A loop proline, flanked by an aspartate and a threonine, marked the site addressed on the target, an acetyltransferase from the Rhizobium/Agrobacterium group.

Target sequence: MPALHALAIRPATPNDIDFVMRVERLPGYPERVGTYSVQEHESRMADENYEYLIGICGEKPVGFAVLRPDDGMGNVVIRRLAVEQSGRGMGSVFVQRICAAVFSDPTIGRLILDVLPSNTIARRVYTKLGFVEEGLMRSALRYPDGRRADLLLMALLRDDWLSGASMLVR

Starting 70-residue minibinder: MAYDYLRRAFNRKIRQLLRRARKLGLDELIRRLERARVEVNAPPAAFARNSERLARELMEIRGKVSRAEQ

Binder helix 1 lay across a nonpolar patch and several acidic residues of the target, while helix 3 met the proline, target P106. Each trial compared one mutation with the reference, the best design up to that point. All structures and outcomes were predicted computationally, and none was checked by experiment.

## Trial 1: position 56

Introducing R to Y at position 56 decreased the binder's predicted affinity. Binder R56 had no stable target contact, and the variant could not be placed reliably, so the contacts offered no explanation. The starting design remained the reference.

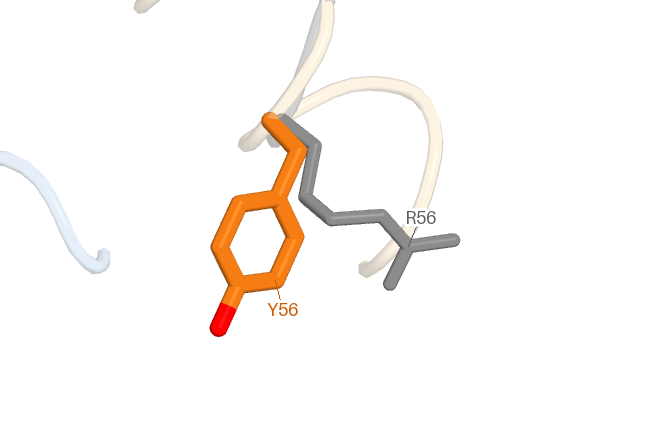
R (gray) to Y (orange) at position 56, overlaid on the earlier pose, with no target residue (otherwise blue) near enough to draw. Dashes in these pictures mark polar contacts in a single prediction; some don't hold up in repeat predictions, and the text doesn't count them.

## Trial 2: position 1

With M to V at position 1, modelled binding appeared enhanced. Binder M1 had made no persistent contact, whereas V1 grazed target I9. A compact nonpolar residue may suit that neighbour, although so faint a contact explained little. This variant became the reference.

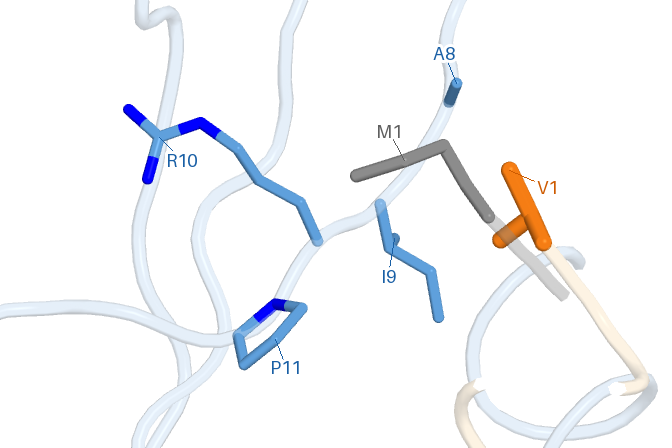
M to V at position 1, with target A8, I9, R10 and P11.

## Trial 3: position 12

R to K at position 12 was predicted to weaken binding and was discarded. Binder R12 had formed a salt bridge with target E51 and rested against P69; the variant had no dependable pose. Since lysine preserved the charge, arginine's reach or flat guanidinium group probably mattered.

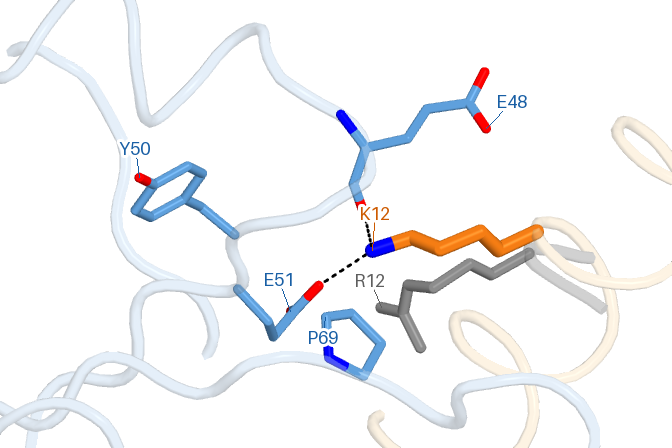
R to K at position 12, with target E48, Y50, E51 and P69.

## Trial 4: position 56

When the V1-containing binder carried R to Y at position 56, its computed affinity rose sharply. Unlike the arginine, Y56 packed against target P106 and T107, plausibly because aromatic rings pair well with proline. Binder K13 also gained packing against target D70. Only V1 distinguished this variant from that of trial 1, and the contacts did not explain the reversal. Y56 joined the reference.

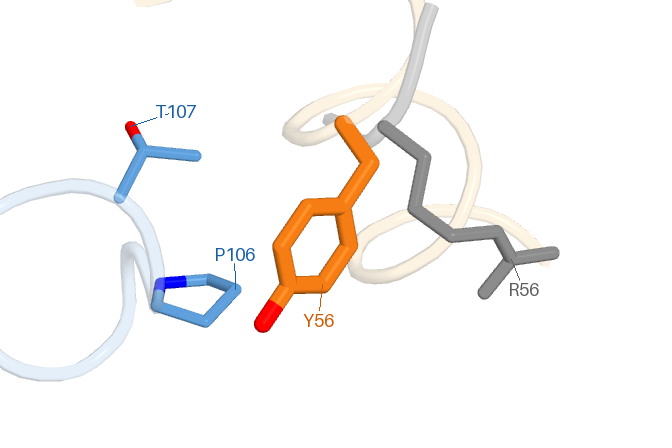
R to Y at position 56, with target P106 and T107.

## Trial 5: position 6

Introducing L to S at position 6 greatly decreased predicted affinity. Binder L6 had lain against target S104 and D105; serine touched only S104, hydrogen-bonding to its backbone. Binder F10 and K13 gained contacts with target P106 and T107, respectively, but Y56 lost both residues, and binder R15 lost its salt bridge to target E48. The new contacts apparently could not replace leucine's fit, and L6 was kept.

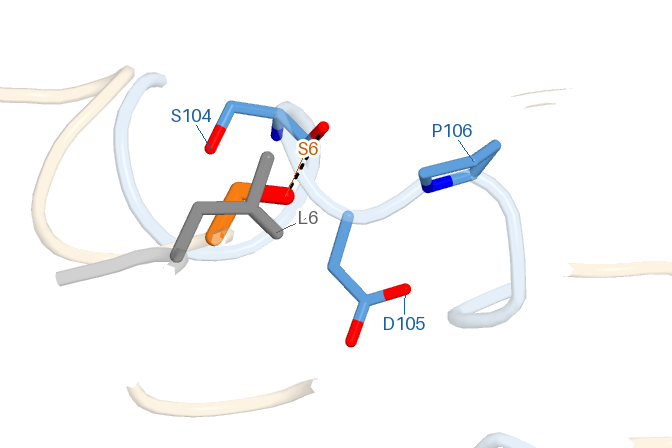
L to S at position 6, with target S104, D105 and P106.

## Trial 6: position 8

In the presence of R to P at position 8, modelled binding appeared diminished. Proline kept arginine's contact with target P11 but lost the salt bridge to E51. Binder R12 also lost target E51 and P69, and binder K13 its packing on D70, despite new contacts from binder Y5, Q16 and E52. Proline lacks a backbone amide hydrogen and may have distorted helix 1. The reference stood.

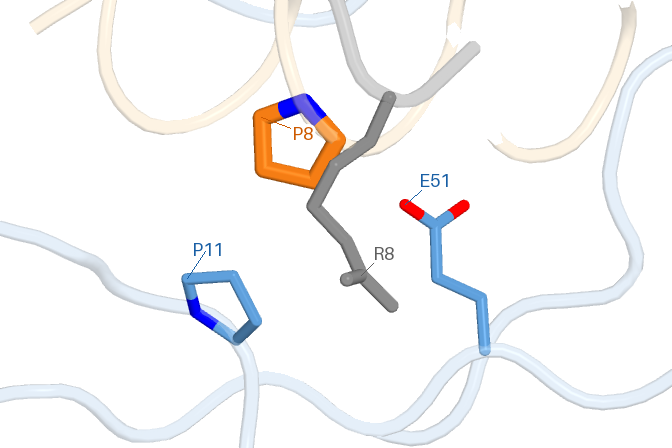
R to P at position 8, with target P11 and E51.

## Trial 7: position 64

K to M at position 64 was expected to leave binding about unchanged. Neither side chain at this helix 3 position engaged the target steadily, which probably explained the indifference. Although binder V1 gained packing against target A8 and I9, the mutation was not retained.

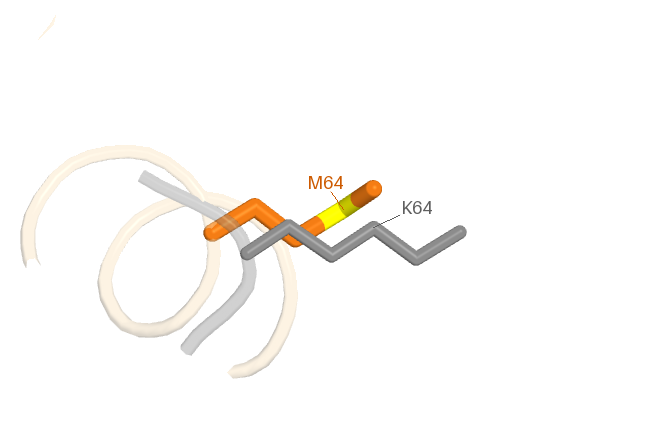
K to M at position 64, with no target residue near enough to draw.

## Trial 8: position 15

When the binder carried R to K at position 15, its computed affinity fell. Binder R15 had formed a salt bridge with target E48, whereas the shorter lysine found no lasting partner, perhaps for lack of reach. New packing of binder Q16 on target E48 and binder V1 on target I9 did not compensate, and R15 stayed.

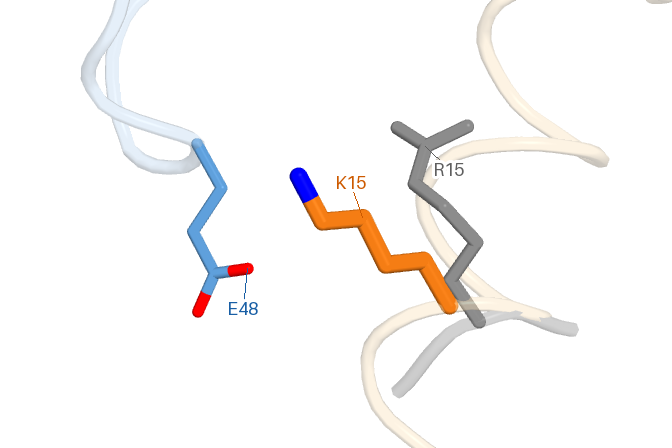
R to K at position 15, with target E48.

## Trial 9: position 6

Introducing L to T at position 6 markedly decreased predicted affinity. The variant's placement was uncertain. Threonine is short, polar and less favourable in helices, and presumably could not reproduce leucine's packing against target S104 and D105. The reference was unchanged.

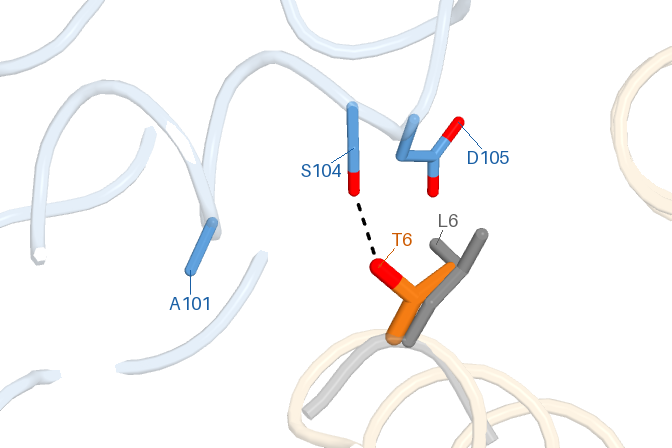
L to T at position 6, with target A101, S104 and D105.

## Trial 10: position 52

With E to W at position 52, modelled binding appeared greatly diminished. Binder E52, in helix 3, had only brushed target P106, and the variant yielded no reliable pose. A bulky ring may have been hard to accommodate, or the acidic group may have mattered indirectly. E52 was retained.

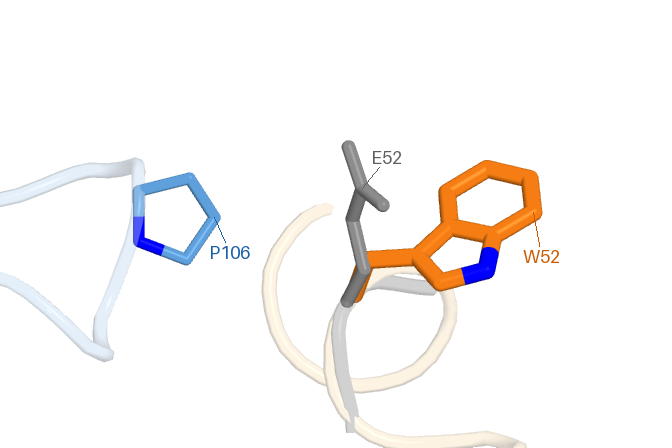
E to W at position 52, overlaid on the earlier pose, with target P106.

## Trial 11: position 52

E to H at position 52 was predicted to weaken binding substantially and was set aside. Glutamate's marginal contact with target P106 again gave way to an uncertain pose. Both replacements added a ring and removed a negative charge, and the contacts could not distinguish these possible causes.

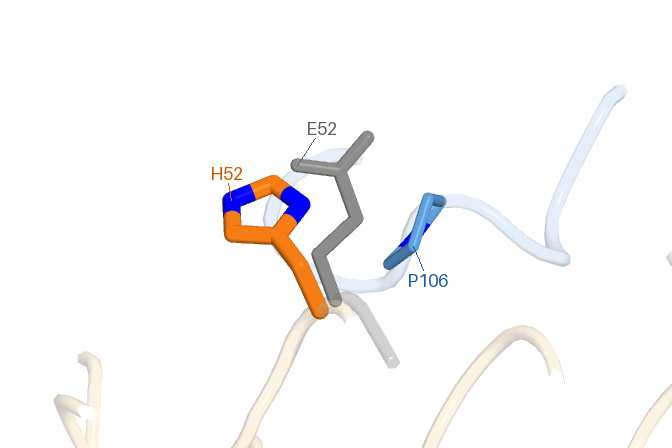
E to H at position 52, with target P106.

## Trial 12: position 6

When the binder carried L to Q at position 6, its computed affinity fell steeply. Glutamine hydrogen-bonded to target S104 but lost leucine's packing against S104 and D105. As with serine, a polar bond seemed a poor substitute for a close nonpolar fit. The reference kept L6.

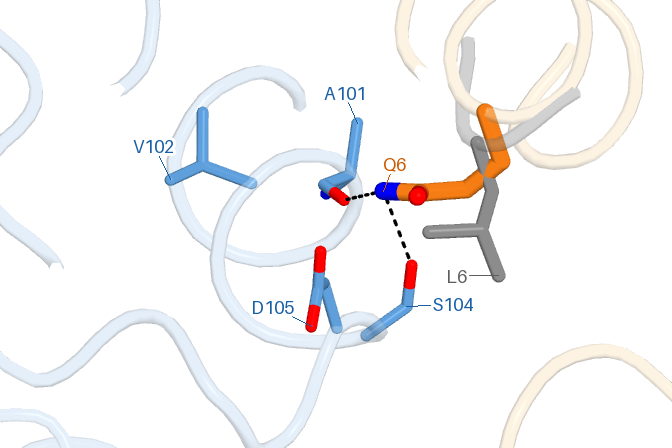
L to Q at position 6, with target A101, V102, S104 and D105.

## Trial 13: position 10

Introducing F to E at position 10 decreased predicted affinity. Binder F10, in helix 1, had rested on target D105, whereas glutamate made no stable contact, possibly because the two acids repelled each other. Binder E52 gained packing against target P106, but the mutation was dropped.

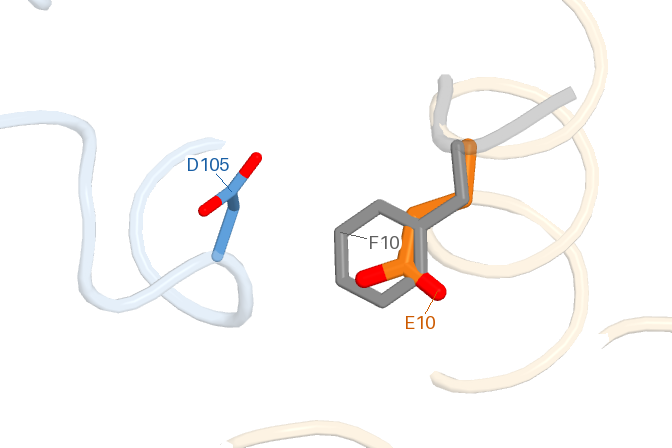
F to E at position 10, with target D105.

## Trial 14: position 59

In the presence of M to K at position 59, modelled binding appeared enhanced. Lysine preserved methionine's packing from helix 3 against target T107. Binder A2 and D4 gained contacts with target A101 and P11, respectively, while binder L6 lost S104. A positive charge may have suited this acidic site, although no new salt bridge appeared. This variant became the reference.

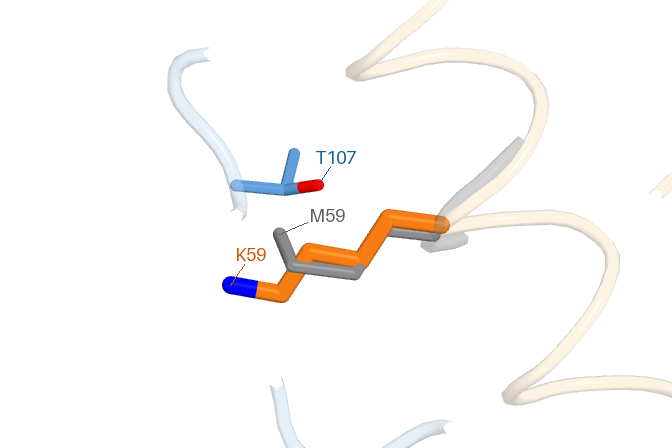
M to K at position 59, with target T107.

## Trial 15: position 2

A to D at position 2 was expected to strengthen binding and was carried forward. In the binder's N-terminal loop, aspartate kept alanine's contact with target A101, gave up I9 and added a backbone hydrogen bond to S104. Binder V1 now met target S104, and binder Y5 exchanged target L67 for packing and a hydrogen bond with E51. Binder D4 lost target P11, and binder R8 its salt bridge to E51. The benefit may have reflected this whole rearrangement.

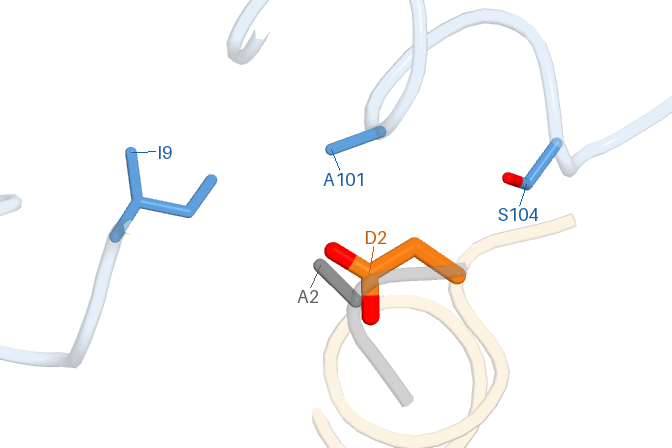
A to D at position 2, with target I9, A101 and S104.

## Trial 16: position 6

When the binder carried L to F at position 6, its computed affinity fell sharply. Leucine had contacted target S104 and D105 in the reference, whereas the variant could not be positioned with confidence. Hydrophobicity alone therefore seemed insufficient without leucine's size and shape, and L6 remained.

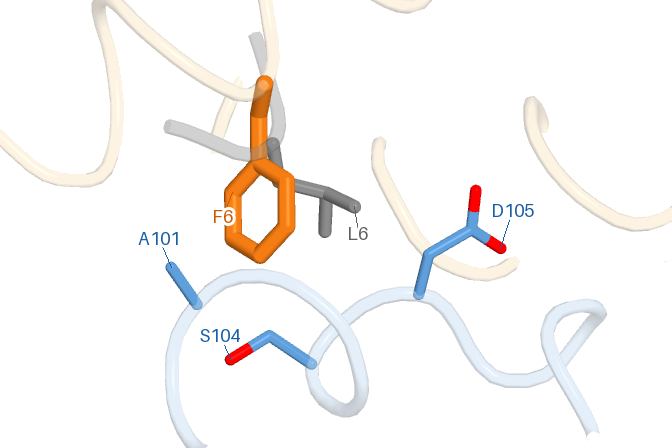
L to F at position 6, with target A101, S104 and D105.

## Design and target preferences

The best design combined V1, D2, Y56 and K59. It ranked far above the start, and its interface was predicted with confidence.

Final sequence: VDYDYLRRAFNRKIRQLLRRARKLGLDELIRRLERARVEVNAPPAAFARNSERLAYELKEIRGKVSRAEQ

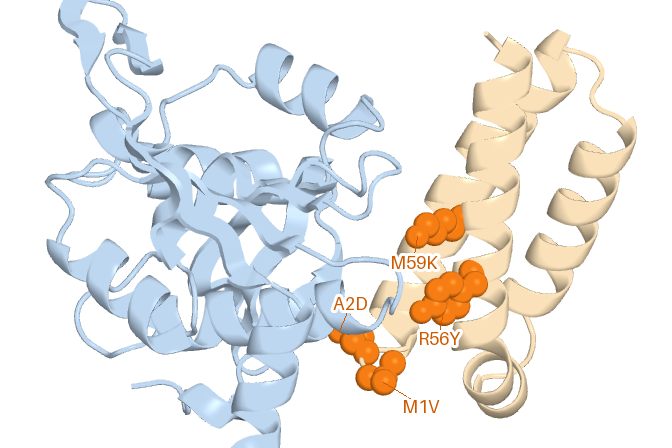
The final complex, with the target pale blue, the binder pale orange and side chains differing from the start as orange spheres.

The predictions favoured a helix 1 that combined close packing with basic side chains. Binder Y5, never varied, covered target L53, A101 and V102, while binder L6 and F10 lay against the S104–D105 stretch. Binder R12 paired with target E51, and binder K13 with D70 and D105. Arginine was preferred to lysine at positions 12 and 15, although binder Q16 and R19 engaged target E48 in the final model. At the N terminus, the models favoured valine and aspartate beside target S104 and A101. On helix 3, they favoured lysine at 59 against target T107 and, with V1 present, tyrosine at 56 against P106 and T107.

The predictions argued most strongly against polar or aromatic replacements for binder L6 and against tryptophan or histidine at 52. They also disfavoured proline at 8 and glutamate at 10, facing target D105.